Designing a minibinder for a PadR-family protein

A lone tyrosine is the only aromatic residue in a mostly helical site rich in leucine and isoleucine. The site belongs to the target, a transcription regulator PadR N-terminal domain-containing protein from Thermofilaceae.

Target sequence: MSVEPTQDKKMQTTREKIRVNTIVKLYTLILLAEGDKHGYELMRRLEQMIGVPVGPSQIYPFLKSLEKAGFLVSKEAGSRDKRVYSLTPQGLEFLKEVLENSLNVIQTAIKIIGREKVCLP

The starting binder has 64 residues and two helices: SGAANMSPKTKAELEKLLRRSQRALRELQRAVAKIESPVSKKNFGAFARQVAKTLKAVKRILAQ

Backbone model:
């Protein structure tokens, strides 16, 4: 009987959730930069790109925060509750910042590796 | 409206940034290959693999 995986599984599951949320956010910005999209389209495209279902609880809070920050706008389509999301110019600048930050993280990792003698503790 | 989306200039800037990130990824991979500590090699190797997946996905989206 294996009992030790319970804590390791919790830690791995938490890391997977963080990783998926980060990927969802980045890909959402890029999909909106490609063109205006309905939320349904975003979830379908994200699932195709990530390989796992992406649900409303993972995307709509992020879309709301982007709208509040002025990075996107939304419009109802027709007379229903459907919304079409459009990236603003500020949202496009935010996408550039996210990609630049990713590059900086890679470069920082290279510096850390270069400074470590990589002697084992 | 117009989501034609990126201007050609903005798209070119993002593609340039993507190419720089891909170069940095190759440098990271070479650096990881030289790590002697098994724990550090595992951790930085996992990071490099995550970056590779992300940049591949970004490249596909920008090419569409």
């Amino acid at each position: 009987m294996s009992v030790e995986p319970t804590q390791d599984k919790k830690m791995q599951t938490t890391r997977e959730k963080i990783r998926v949320n980060t990927i969802v956010k980045l890909y959402t910005l890029i999909l909106l930069a490609e063109g205006d999209k309905h939320g349904y389209e975003l979830m379908r495209r994200l699932e195709q790109m990530i390989g796992v279902p992406v649900g409303p609880s993972q995307i709509y809070p992020f879309l709301k925060s982007l709208e509040k920050a002025g990075f996107l706008v939304s419009k109802e389509a027709g007379s229903r509750d459907k919304r079409v999301y459009s990236l603003t110019p500020q949202g496009l600048e935010f996408l550039k910042e996210v990609l630049e930050n990713s590059l900086n993280v890679i470069q920082t990792a290279i510096k850390i590796i270069g400074r470590e003698k990589v002697c084992l503790p | 409206s117009g989501a034609a989306n990126m201007s050609p200039k903005t798209k070119a800037e993002l593609e340039k940034l993507l190419r720089r990130s891909q170069r940095a990824l190759r440098e990271l991979q070479r650096a990881v290959a030289k790590i002697e500590s098994p724990v550090s090699k595992k951790n930085f190797g996992a990071f490099a693999r995550q970056v590779a997946k992300t940049l591949k996905a970004v490249k596909r989206i920008l090419a569409q």

Nothing here is measured; every structure and outcome comes from computational prediction. Each round makes one or more swaps in the baseline, the best design so far.

1. Q: Does L14F/Q50P/K56R undermine what the baseline does well? A: Yes, it undermines predicted binding. On binder helix 1, Leu14 rests against target Lys96, while Phe14 also reaches Leu92 and Leu95. On helix 2, Pro50 meets target Arg19, and position 56 makes no lasting contact either way. Proline breaks a helix's backbone hydrogen bonding, which may outweigh the added packing.

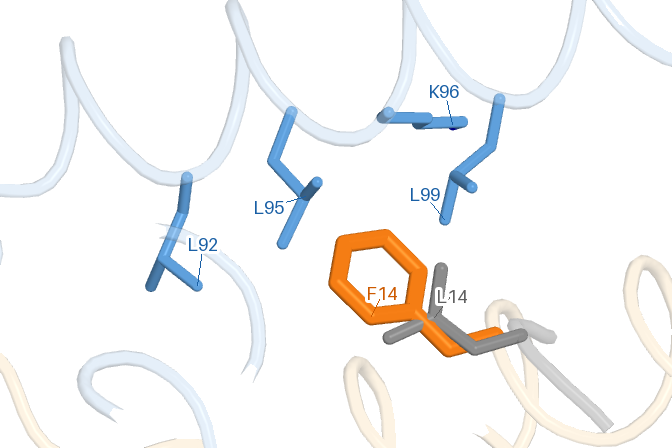
L14F is shown beside target Leu92, Leu95, Lys96 and Leu99, with the old side chain gray, the new one orange and target residues blue. Dashes in these pictures mark polar contacts in a single prediction; some don't hold up in repeat predictions, and the text doesn't count them.

2. Q: Compared with the baseline, does I35K/E36L with N5E improve binding? A: No, predicted binding declines. In the binder's connecting loop, Ile35 lies against target Ile113 and Val118. Lys35 holds neither, although Leu36 picks up Ile113. Binder position 5 also loses its faint touch on target Ala33 and Glu34. Trading a hydrophobic contact for a charge at 35 is a plausible cost.

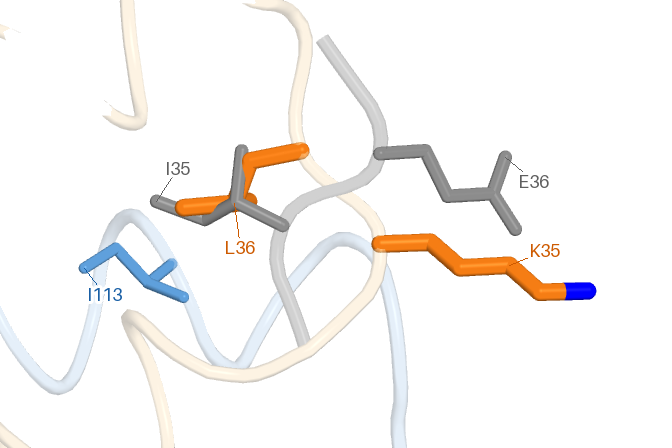
I35K/E36L is shown near target Ile113, with the old binder laid onto the new pose.

3. Q: What happens to affinity when L28F is introduced? A: Predicted affinity falls. Leu28, on binder helix 1, contacts target Ile106 and Ile110, whereas Phe28 keeps only Ile110. Some contacts appear elsewhere, but binder Phe44 and Phe47 both lose target Ala109, and Phe47 loses Val105 too. The ring seems too bulky to let its neighbors settle.

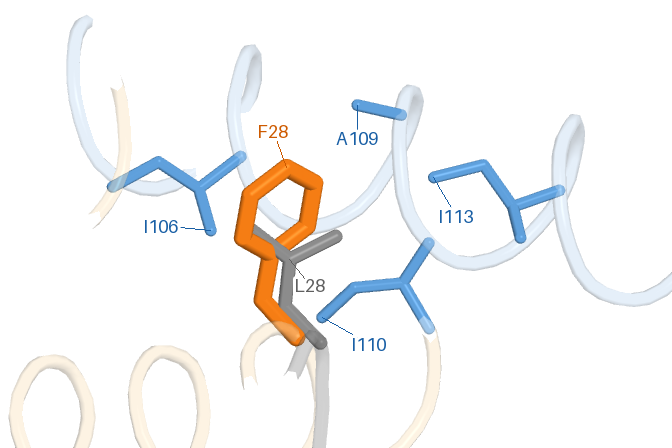
L28F is shown with target Ile106, Ala109, Ile110 and Ile113.

4. Q: Does A3Y/E13Y/V58A undermine the baseline? A: Yes, modelled binding weakens. In the baseline, binder Glu13 forms a salt bridge with target Lys96, Val58 sits against target Ile30, and Ala3 grazes target Glu34 and Asp36. The variant cannot be placed reliably, so its contacts are unknown, though removing the charge and shortening the valine could both contribute.

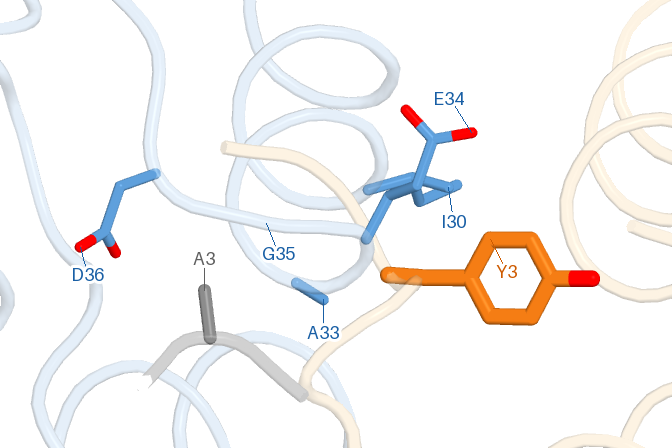
A3Y is laid onto the earlier pose, near target Ala33, Glu34 and Asp36.

5. Q: Does the G2K version bind better than the baseline? A: No, predicted binding is on a par. Gly2, in the binder's opening loop, only brushes target Asp36, and Lys2 finds no lasting partner despite its opposite charge. Binder Thr54 gains a hydrogen bond to target Tyr27, among other small shifts, with no net benefit. The starting design remains the baseline.

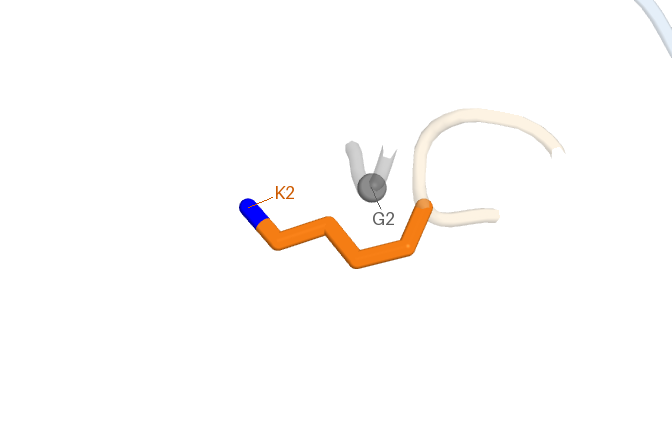
G2K is shown with no target residue close enough to draw.

6. Q: What happens to affinity with L14F alone? A: Predicted affinity rises, and this becomes the baseline. Where binder Leu14 meets only target Lys96, Phe14 spreads across Leu92, Leu95, Lys96 and Leu99, apparently filling a hydrophobic patch that leucine cannot span. Binder Gln50 and Thr54 also gain hydrogen bonds to target Tyr27. The loss in round 1 therefore points to the accompanying swaps, most plausibly the proline.

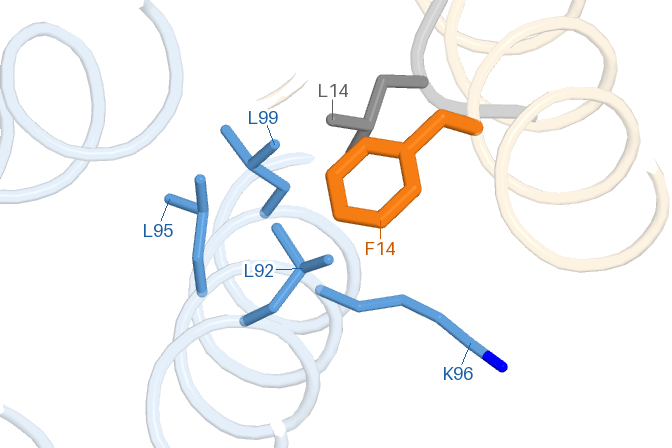
L14F is shown among target Leu92, Leu95, Lys96 and Leu99.

7. Q: Does S21M/A24H/F44S undermine the baseline's hold? A: Yes, predicted binding suffers badly. Binder Ser21 and Ala24, on helix 1, skim the target around Leu103, while Phe44 on helix 2 covers target Ala109 and Ile113. No dependable pose emerges for the variant. Crowding on one helix and a missing ring on the other are both possible causes.

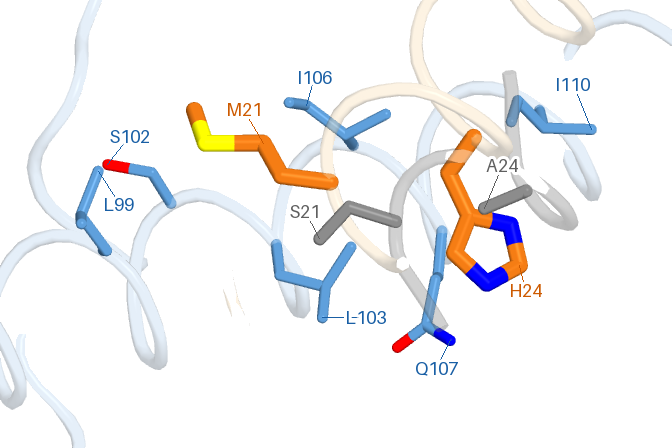
S21M/A24H is shown facing target Leu103, Ile106, Gln107 and Ile110.

8. Q: Is binding improved in the F44K/Q50I/V58F version? A: No, predicted binding declines sharply, and the binder's placement becomes uncertain. All three positions lie on binder helix 2. Lysine puts a charge where Phe44 meets nonpolar target Ala109 and Ile113, isoleucine cannot make Gln50's hydrogen bond to target Tyr27, and phenylalanine adds bulk where Val58 meets target Leu99. Any of these might be responsible.

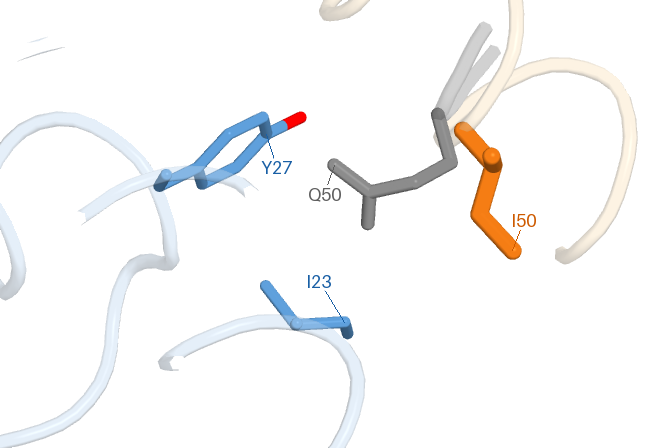
Q50I is laid onto the earlier pose beside target Ile23 and Tyr27.

9. Q: What happens to affinity when A3Y comes by itself? A: Computed affinity falls. Ala3, in the binder's opening loop, makes a backbone-to-backbone hydrogen bond with target Ala33; Tyr3 merely grazes that stretch. Binder Thr54 loses its hydrogen bond to target Tyr27, and Ile61 loses target Ala33. The large ring may keep the loop from lying close.

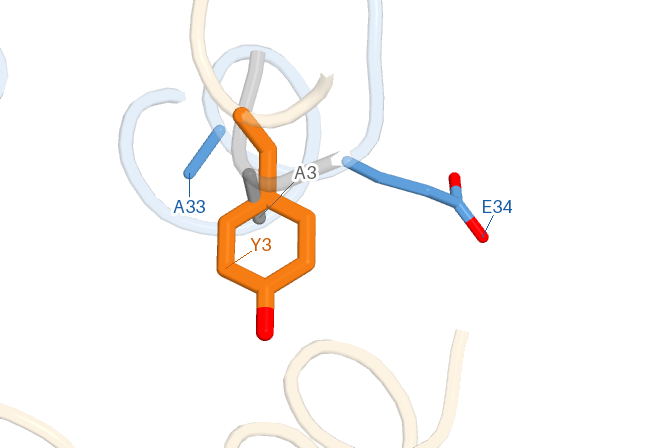
A3Y is shown next to target Ala33 and Glu34.

10. Q: Does F44Y/I61L/Q64K undermine what the baseline has? A: No, it builds on it, with a large predicted gain, and becomes the baseline. On binder helix 2, Tyr44 keeps the ring's contacts with target Ala109 and Ile113, while Leu61 adds target Glu34 to isoleucine's Ile30 and Ala33. The binder's last residue loses a faint touch on Glu34, and Gln50 gains target Ile23. These modest changes do not fully explain so large a gain, and no single swap can be credited.

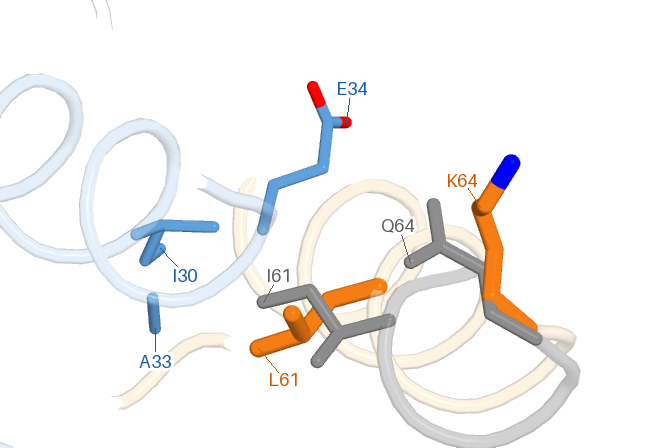
I61L/Q64K is shown with target Ile30, Ala33 and Glu34.

11. Q: Compared with the baseline, does E13D/Y44F/L61M bind better? A: No, predicted binding is comparable, so the baseline stays. Binder Asp13 preserves the salt bridge to target Lys96, Phe44 still covers target Ala109 and Ile113, and Met61 keeps leucine's partners. Each swap conserves the side chain's character, which suggests that the ring at 44 matters more than its hydroxyl.

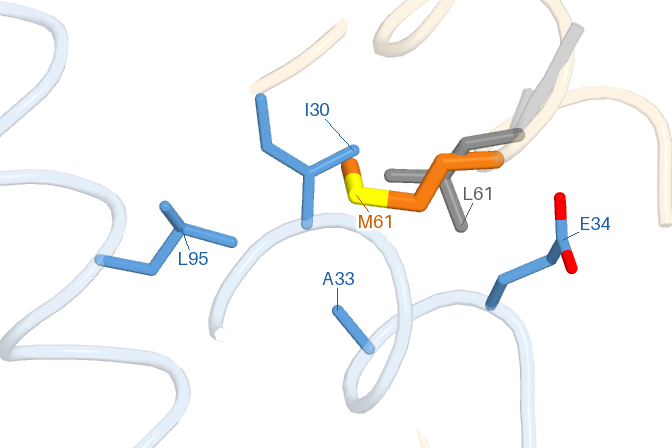
L61M is shown with target Ile30, Ala33, Glu34 and Leu95.

12. Q: What does A4E/A24L/V51F do to affinity? A: Predicted affinity falls steeply. Binder Leu24 presses on target Leu103 and Gln107 where alanine only skims the surface, and Phe51 adds target Leu103 to valine's Ile106. Loop position 4, previously free, brings a negative charge near target Asp36. Repulsion, overfilling around Leu103, or both may outweigh the new contacts.

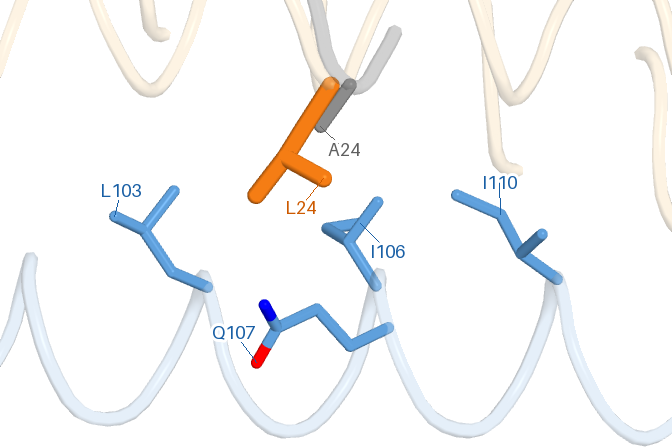
A24L is shown opposite target Leu103, Ile106, Gln107 and Ile110.

13. Q: Does G2Y/A3E/A4R undermine the baseline? A: No, it keeps pace in the prediction, though it is not carried forward. In the binder's opening loop, Tyr2 touches the target only lightly, as glycine does. Glu3 loses alanine's slight contact with target Ala33, and Arg4 newly reaches target Gly35. This loop appears to offer little extra grip.

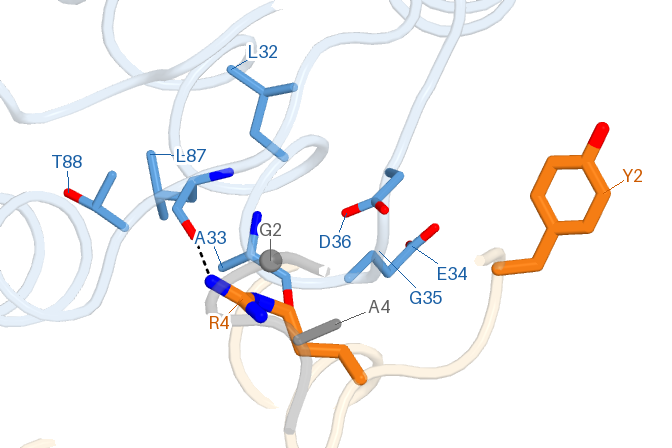
G2Y/A4R is shown near target Glu34, Gly35 and Asp36, with the old binder laid onto the new pose.

14. Q: Does the A24V/R60N/L61F version improve on the baseline? A: No, expected binding declines. Binder Val24 engages target Leu103, Ile106 and Gln107 more closely than alanine, Asn60 removes a like charge near target Arg45, and Phe61 adds target Leu95. However, binder Tyr44 and Phe47 lose target Ala109, and Phe47 also loses Val105. Added bulk may lift these rings away, much as in round 3.

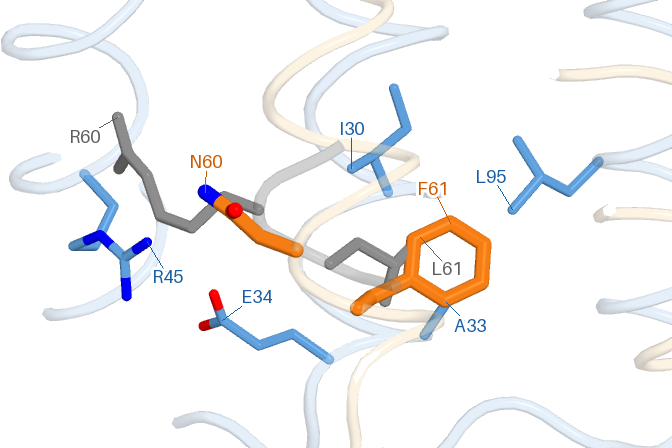
R60N/L61F is shown with target Ile30, Glu34, Arg45 and Leu95.

15. Q: What happens to affinity with S37D/V51N/T54I? A: Predicted affinity holds steady, and the baseline is unchanged. On binder helix 2, Ile54 trades threonine's contacts with target Tyr27 for Ile23 and Leu26, while Asn51 retains target Ile106. Loop position 37 stays unengaged, and binder Phe47 loses target Ala109. The new hydrophobic packing may offset what is given up.

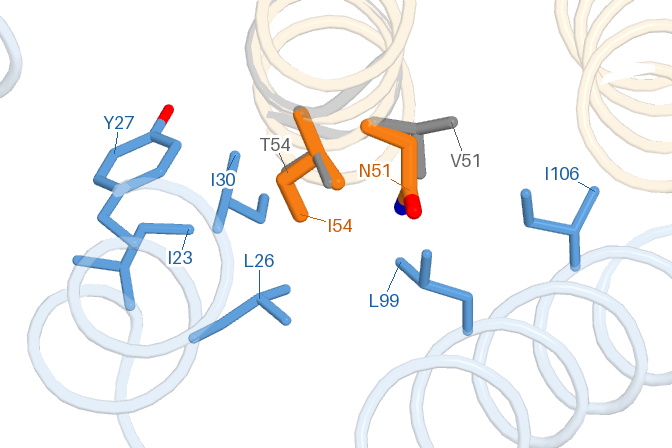
V51N/T54I is shown with target Ile23, Leu26, Tyr27 and Ile106.

16. Q: Does K34E/Y44S/V51A undermine the baseline's fit? A: Yes, predicted binding is far weaker, with no trustworthy pose. The swaps remove the binder ring covering target Ala109 and Ile113, trim the valine against target Ile106, and reverse a charge near target Lys117. Lost hydrophobic packing is the likely cause, echoing rounds 7 and 8, although position 44 never changes alone.

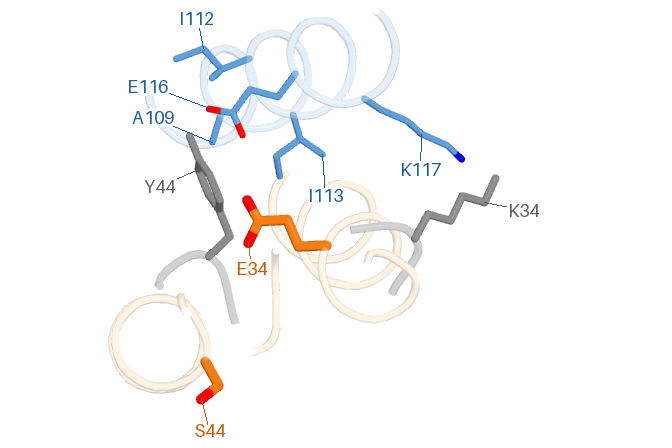
K34E/Y44S is laid onto the earlier pose near target Ala109, Ile113 and Lys117.

17. Q: Compared with the baseline, does A24F/E27W/A57M improve binding? A: No, predicted binding declines greatly. Binder Phe24 bears on target Leu103, Ile106 and Ile110, which alanine only brushes. Trp27 keeps target Ile110, and Met57 extends from target Ile30 to Leu31 and Met49. But the binder shifts: its Leu28 loses target Ile106, and its Ala31 and Ile35 lose target Ile113. The larger side chains probably wedge helix 1 out of place.

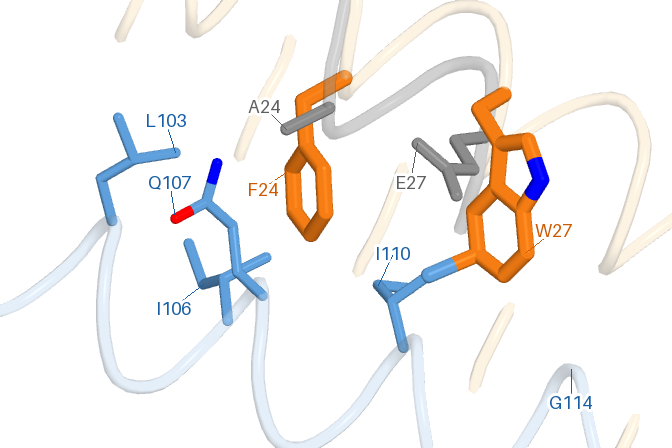
A24F/E27W is shown against target Leu103, Ile106, Gln107 and Ile110.

The best design overall comes from round 10. It carries L14F/F44Y/I61L/Q64K and is predicted to bind far better than the start.

Final sequence: SGAANMSPKTKAEFEKLLRRSQRALRELQRAVAKIESPVSKKNYGAFARQVAKTLKAVKRLLAK

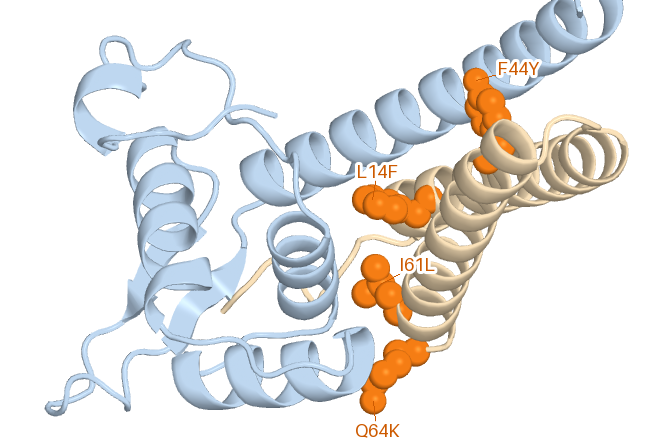
The final complex shows the target in pale blue, the binder in pale orange, and side chains that differ from the start as orange spheres.

The predictions favor a binder that covers this target's hydrophobic helices without overfilling the space between the proteins. The clearest preference is phenylalanine at binder position 14, against target Leu95, Lys96 and Leu99, with an acidic residue at 13 to pair with Lys96. Aromatic rings at binder positions 44 and 47, supported by Leu28, Ile35 and a modest side chain at 51, cover the target from Val105 to Ile113. Leucine or methionine at binder position 61 suits target Ile30, Ala33 and Glu34, while position 54 accepts threonine against target Tyr27 or isoleucine packing nearby.

The predictions disfavor phenylalanine at binder position 28 and tyrosine at 3. Less certainly, since these swaps come in groups, they also argue against proline in helix 2, lysine at 35, losing the ring at 44, and enlarging Ala24. Extra bulk is favored only where it leaves the existing packing in place.